# A minibinder interface with cytochrome b5

The target was cytochrome b5: MASENSTVDTAYTKFYTREEVAKHNNNTDLWFIIHNKVYNVTEFTTKYHPGGEEVLLEQGGQDCTEVFEDIGHSSDARELMEKFKIGE

Starting binder: SKERKIEVLESMFEIVDELVNGEVTLEKLQRIKDLAAELGASQIWQNLKHKVDRIMEWVKEGDEAYDEEIKKQLRRIRFFLLIELFAAREN

This is the structural model for those sequences.
């Protein structure tokens, strides 16, 4: 892209391919896709109840929209996830 | 209270994890429903109780054809509980 001035474009929204996201699937580098948005949830692996790391890793690097919305989630949970959004 | 909510969510997670990794029993499924009732009547807890009820129906039928679907649904409940537990701790 020839433009150096990015203050007026969507440069603040980083775009990732599903193949790139899929690489982020381990304890030190863990991403989710929910509703075509990318979330870096690596911090969850360190704040976790025993056994939950494996739960997170099962969804690592994947689109987990269906799983995330199957039951639904509290507004507190949805606000929490927004803190970890890194792109689309 | 926040502390009680966290205790209830932790208990539910541990029970569901046991169900995922071992024998699925009606006793443990009922315990999950009882704990969910302490968390309130909001739509997500009603949705959870409904899903557990469907799993209980499959268990009572005893048809092995449901075994994979039962575990799949339990893993989804486990993921749901984990995210809600994180939210409760961070709130």

All structures and binding changes here were computed predictions, not measurements.

## Around target His49 and along binder helix 1

The first design carried L85N, in binder helix 4, and was expected to be a weaker binder than the start. Both leucine and asparagine lay against target His49, which lost its contact with binder Glu10 and gained one with Leu82. A polar amide may have covered the histidine ring less well than leucine did. The starting sequence remained the working design.

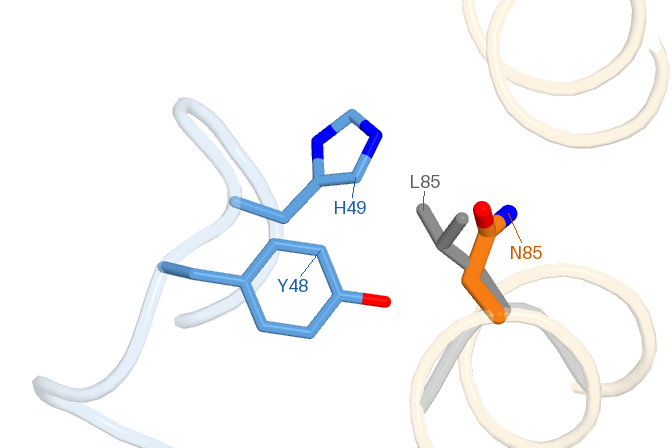
L85N beside target Tyr48 and His49, with the old side chain in gray, the new one in orange and target residues in blue. Only one of the repeated predictions is pictured each time, with dashes for its possible hydrogen bonds; the text goes by what most predictions agree on, which may be fewer bonds.

V20I, in helix 1, left predicted affinity about the same. Neither valine nor the slightly larger isoleucine made a lasting contact with the target, and the swap was not kept.

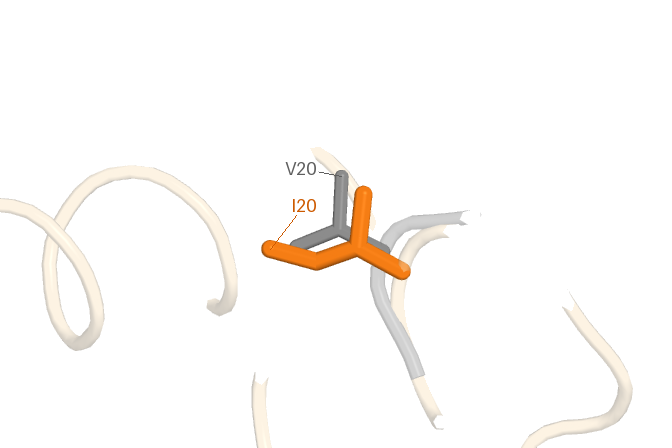
V20I, with no target residue near enough to draw.

With V8I, also in helix 1, the design was expected to bind about as well as before. This position likewise had no consistent partner on the target with either side chain, and Val8 stayed.

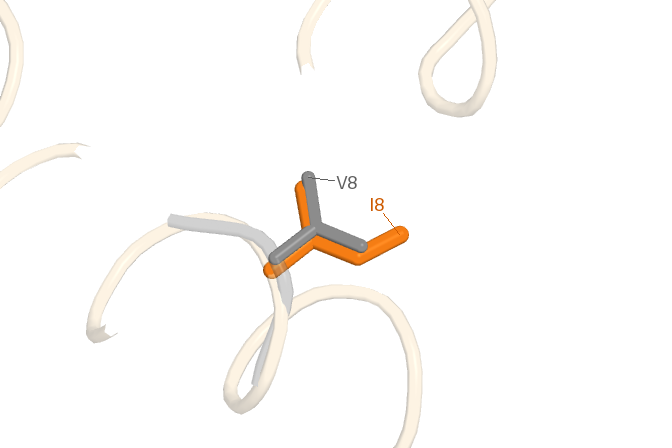
V8I, with no target residue within drawing range.

The next design combined E14D/N21H/E64P, and its predicted affinity was higher. In helix 1, binder Glu14 had only grazed target His49, whereas the shorter Asp14 hydrogen-bonded to it. Further along that helix, His21 formed a hydrogen bond with target Glu54, where Asn21 had lacked a regular partner. Glu54 also gained a salt bridge to binder Arg78, although it now sat near the like-charged binder Asp17. Position 64, in helix 4, made no sustained contact before or after. The new polar pairings plausibly explained the gain, but no swap was tested alone. This became the working design.

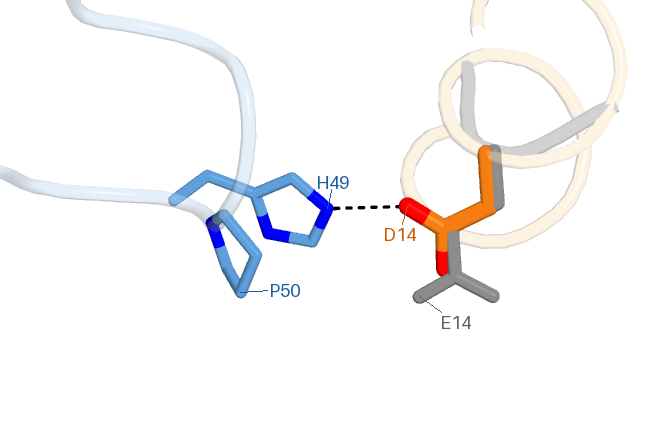
E14D with target His49 and Pro50.

## The central patch and the edge near target Ser74 and Asp76

F13K/R76Y/F79S gave a much lower predicted affinity and was discarded. In helix 4, binder Phe79 had nestled among target Phe32, Val55, Gln59, Val67 and Phe68, while the small serine reached only Val55. Nearby, Tyr76 still touched target Val67 but could not replace the salt bridges from Arg76 to target Glu66 and Asp70. In helix 1, Lys13 gave up the packing of Phe13 against target His49, Gly51 and Val55. Lost hydrophobic burial and lost charge pairing could both have contributed.

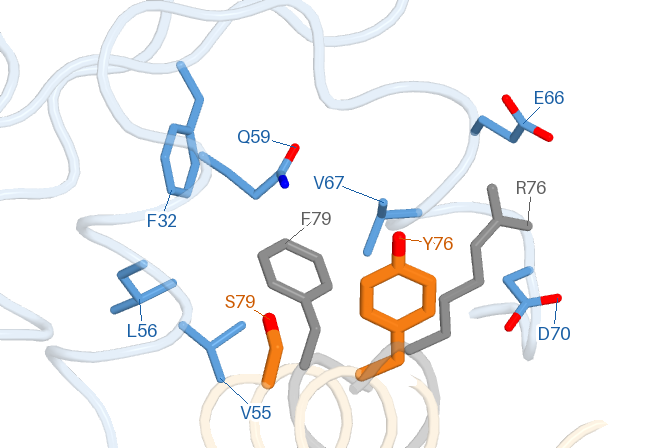
F79S and R76Y with target Phe32, Val55, Gln59, Glu66, Val67 and Asp70.

The design with E10S/E84V was expected to be a far weaker binder and was set aside. Binder Glu84, in helix 4, had hydrogen-bonded to target His73 and Ser74, including the Ser74 backbone. Valine has no side-chain group for such bonds and merely brushed His73. In helix 1, Ser10 retained little of the contact between Glu10 and target His49. The missing hydrogen bonds were a likely cause, though the two swaps were not separated.

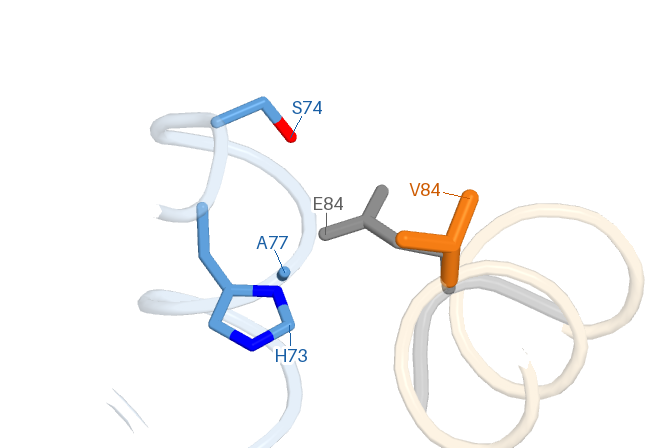
E84V with target His73, Ser74 and Ala77.

For L48K/N91V, predicted affinity was much lower, and neither swap was kept. At the binder's C-terminal end, Val91 rested against target Asp76 in place of the hydrogen bond from Asn91. In helix 3, Lys48 pressed on target Ile71, which Leu48 had only skimmed, and binder Asn47 lost its hydrogen bond to the Ile71 backbone. A charge beside a hydrophobic residue and a nonpolar group beside an acid may both have been poor matches.

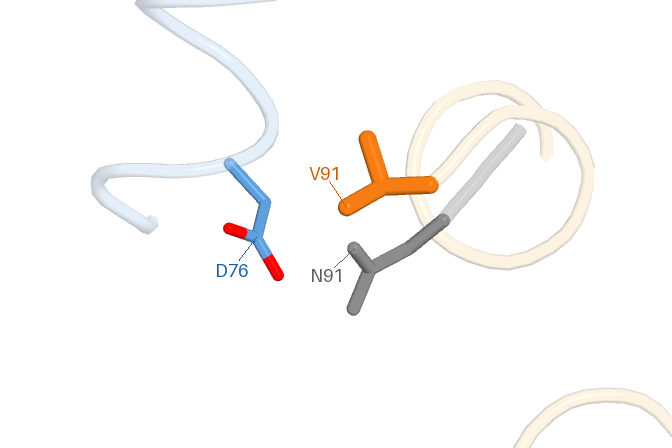
N91V next to target Asp76.

## Binder helix 4, from target Tyr48 to the acidic rim

I44P/F86M/R89L was expected to make a much weaker binder and was dropped. Binder Ile44 had lain along target Gly72, His73 and Ser74. Proline hardly reached them and, lacking a backbone NH, may also have disturbed helix 3. In helix 4, Met86 kept the contact with target Phe44 and exchanged Lys47 for Tyr48 and Leu80. Leu89 leaned on target Tyr48, replacing hydrogen bonds from Arg89 to His49 and the backbone of Lys47 and Tyr48. The loss could not be assigned to any one swap.

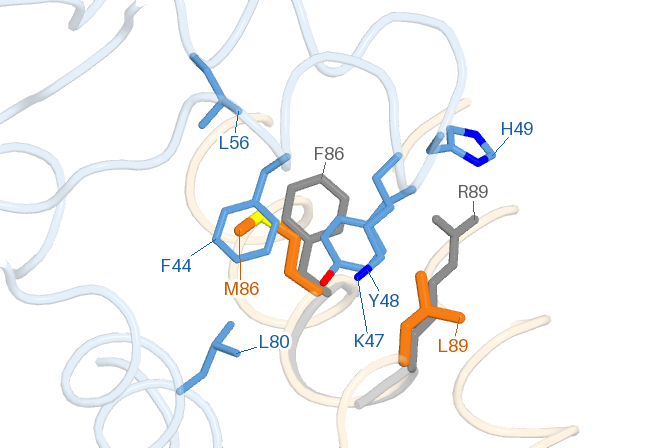
F86M and R89L with target Phe44, Lys47, Tyr48, His49, Leu56 and Leu80.

With H21K/R89N/N91F, predicted affinity was lower, so the working design stood. Binder Lys21 formed a salt bridge with target Glu54, but binder Arg78 lost its own bridge to that residue. The short Asn89 no longer engaged the target. Phe91 spread across target Asp76, Glu79, Leu80 and Lys83 at the cost of the Asp76 hydrogen bond. Extra packing on that mostly charged surface apparently did not offset the lost polar contacts.

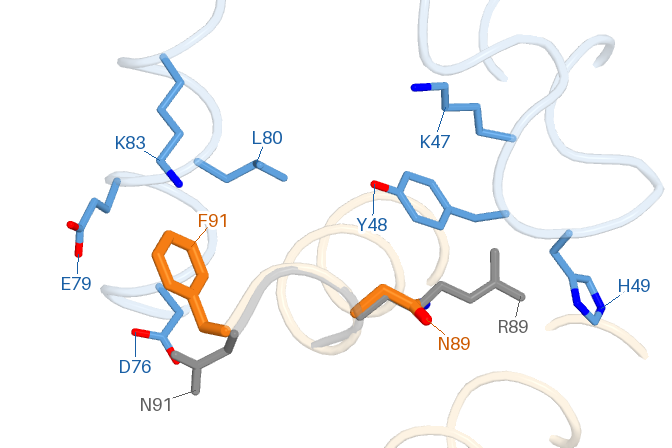
N91F and R89N with target Lys47, Tyr48, His49, Asp76, Glu79, Leu80 and Lys83.

F79T/L85Y/A87F, all in helix 4, lowered predicted affinity sharply and was not adopted. Binder Tyr85 added a hydrogen bond to the backbone of target Tyr48, and Phe87 reached target Phe44, Leu80, Met81 and Phe84, beyond the range of alanine. Thr79, however, held only target Val55 and Val67, losing Phe32, Gln59 and Phe68. Removing the ring at 79 may have outweighed the additions, or the bulkier residues may have shifted how the helix sat.

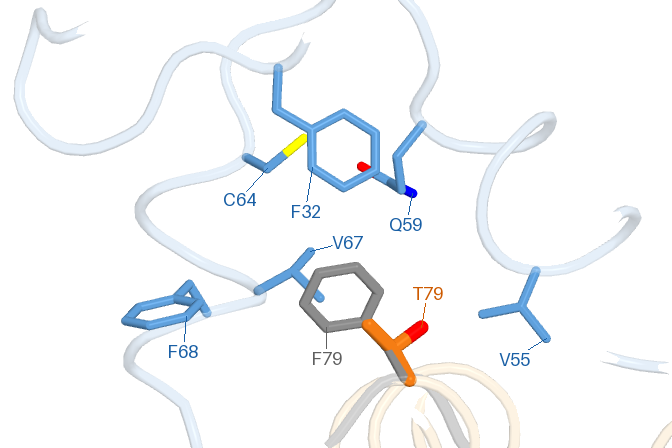
F79T with target Phe32, Val55, Gln59, Cys64, Val67 and Phe68.

The H21R/R76E/N91I design was expected to be a far weaker binder and went no further. Binder Glu76 put a negative charge near target Asp70, where Arg76 had paired with both Glu66 and Asp70. This reversal was a likely liability on such an acidic surface. Meanwhile, binder Arg21 took over the salt bridge to target Glu54 from Arg78, and Ile91 traded the hydrogen bond to target Asp76 for packing against Asp76 and Glu79.

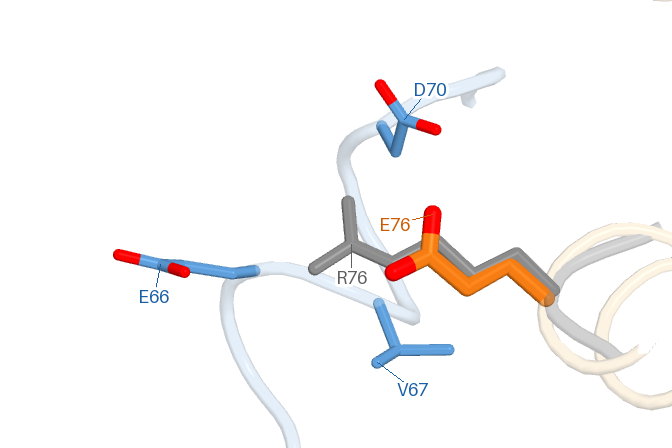
R76E with target Glu66, Val67 and Asp70.

After Q73N/R78L/F80W, in helix 4, predicted affinity was much lower, and the working design was unchanged. Binder Leu78 still met target Val55 but lacked arginine's salt bridges to Glu54 and Glu58. Trp80 stayed against target Ile71 and His73, and hydrogen-bonded to the backbone of Gly72, where Phe80 had packed. Binder Asn73 lost only a glancing contact with target Asp70. The missing salt bridges offered the simplest explanation, though tryptophan's bulk could also have mattered.

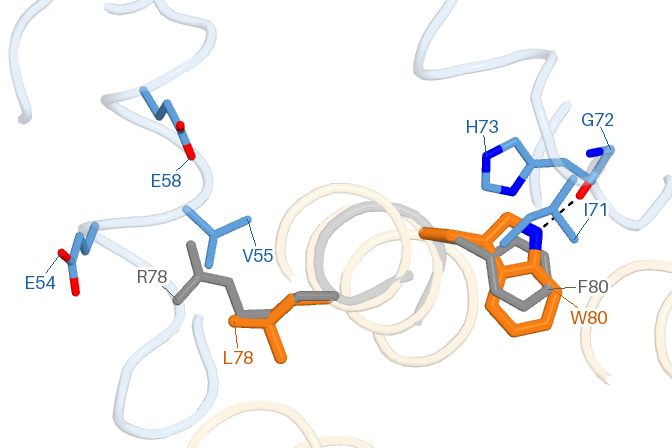
F80W and R78L with target Glu54, Val55, Glu58, Ile71, Gly72 and His73.

## Packing near target Phe44, Phe32, Tyr48 and Ile71

F86A/E90D, near the end of helix 4, was expected to give a stronger binder. Binder Phe86 had touched target Phe44 and Lys47, whereas Ala86 sat against Phe44 and Tyr48. Asp90 kept glutamate's contact with target Leu80 but moved its salt bridge from Lys47 to Lys83. Binder Leu82 now reached target Phe44, and binder Ile83 reached target Met81, suggesting that shorter side chains let the helix settle more snugly. The pair entered the working design, with their separate contributions unknown.

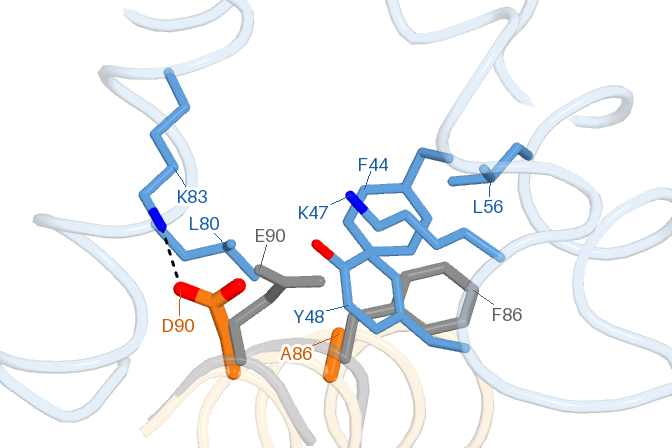
F86A and E90D with target Phe44, Lys47, Tyr48, Leu56, Leu80 and Lys83.

The single swap F79N made predicted affinity far lower. Asparagine retained contact with target Val55 and Val67 but lost Phe32, Gln59 and Phe68. This design isolated binder position 79 and agreed with those carrying serine or threonine there: a small polar residue seemed unable to replace an aromatic ring on this largely hydrophobic patch. Phe79 was retained.

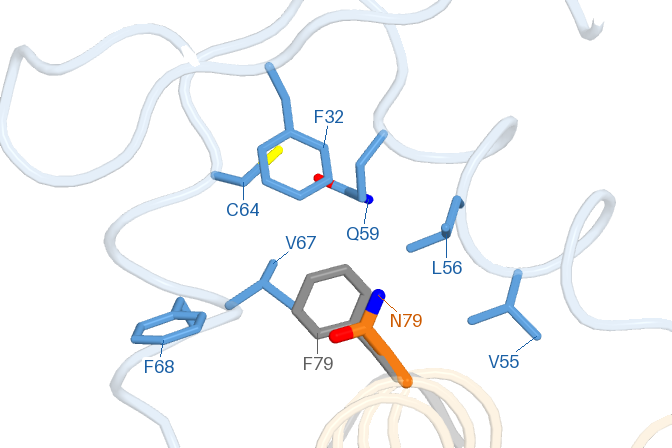
F79N with target Phe32, Val55, Leu56, Gln59, Cys64, Val67 and Phe68.

With R89I alone, the design was expected to be a stronger binder. By this stage, binder Arg89 had lost its bond to target His49, but it still lay against Tyr48 and hydrogen-bonded to its backbone. Isoleucine kept the packing without the hydrogen bond, while binder Asp90 gained both packing and a hydrogen bond with Tyr48. A compact hydrophobic residue may have suited the tyrosine ring here. The similar Leu89 had appeared in a poorer design, but with other swaps and different neighbours. Ile89 joined the working design.

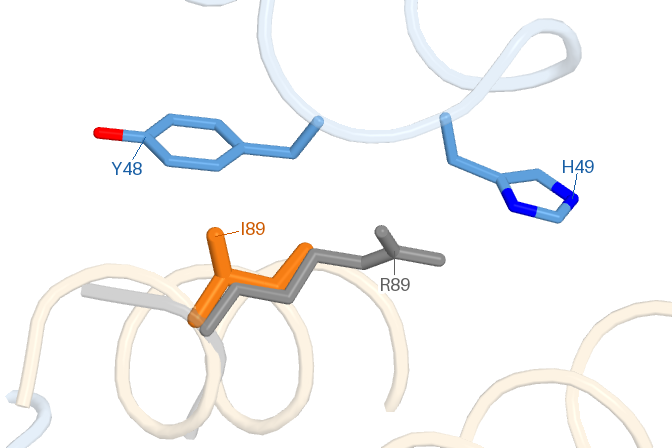
R89I with target Tyr48 and His49.

F80L/N91R had a lower predicted affinity and was not carried forward. Binder Leu80 kept target Ile71 and His73 but lost Gly72, and binder Leu48 slipped away from Ile71. Arg91 replaced the hydrogen bond to target Asp76 with a salt bridge. Leucine may have covered this loop less fully than phenylalanine, but the contacts did not settle which swap was responsible.

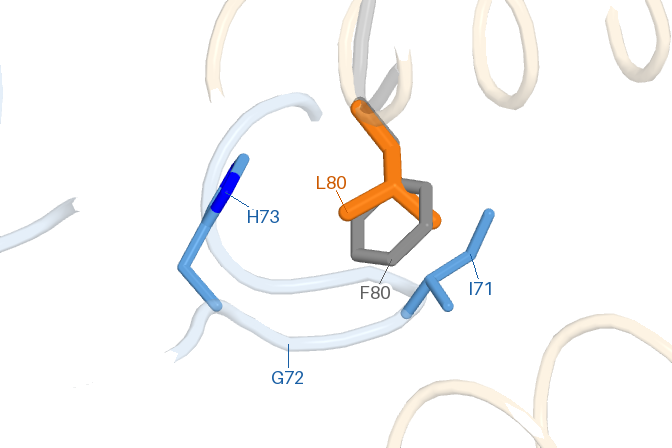
F80L with target Ile71, Gly72 and His73.

## The interface as a whole

The best design carried E14D/N21H/E64P/F86A/R89I/E90D, and its predicted affinity was far higher than that of the start.

Final binder: SKERKIEVLESMFDIVDELVHGEVTLEKLQRIKDLAAELGASQIWQNLKHKVDRIMEWVKEGDPAYDEEIKKQLRRIRFFLLIELAAAIDN

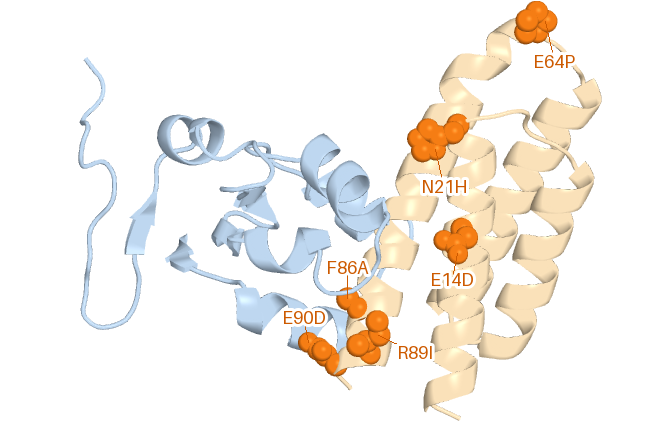
The final complex, with the target in pale blue, the binder in pale orange and side chains that differ from the start as orange spheres.

The predictions favored a hydrophobic face on binder helix 4, bordered by matching polar groups. The clearest requirement was a large nonpolar ring at 79, facing target Phe32, Val55, Val67 and Phe68. Binder Phe80, Leu82, Ile83 and Leu85 extended that face, flanked by Phe13 and Ile44. At the edges, combined swaps suggested keeping binder Arg76 opposite target Glu66 and Asp70, and binder Arg78 opposite target Glu54 and Glu58. They also supported hydrogen-bonding side chains at 84, for target His73 and Ser74, and at 91, for target Asp76.

Predicted gains came with binder Asp14 and His21 as partners for target His49 and Glu54, and with compact Ala86, Ile89 and Asp90 around target Tyr48. Of these, only Ile89 was tested alone. The predictions disfavored small polar residues at 79, asparagine at 85 and, less directly, proline at 44 or loss of positive charge at 76 or 78. Added contacts from bulkier side chains did not rescue designs that gave up the central packing or the salt bridges beside it.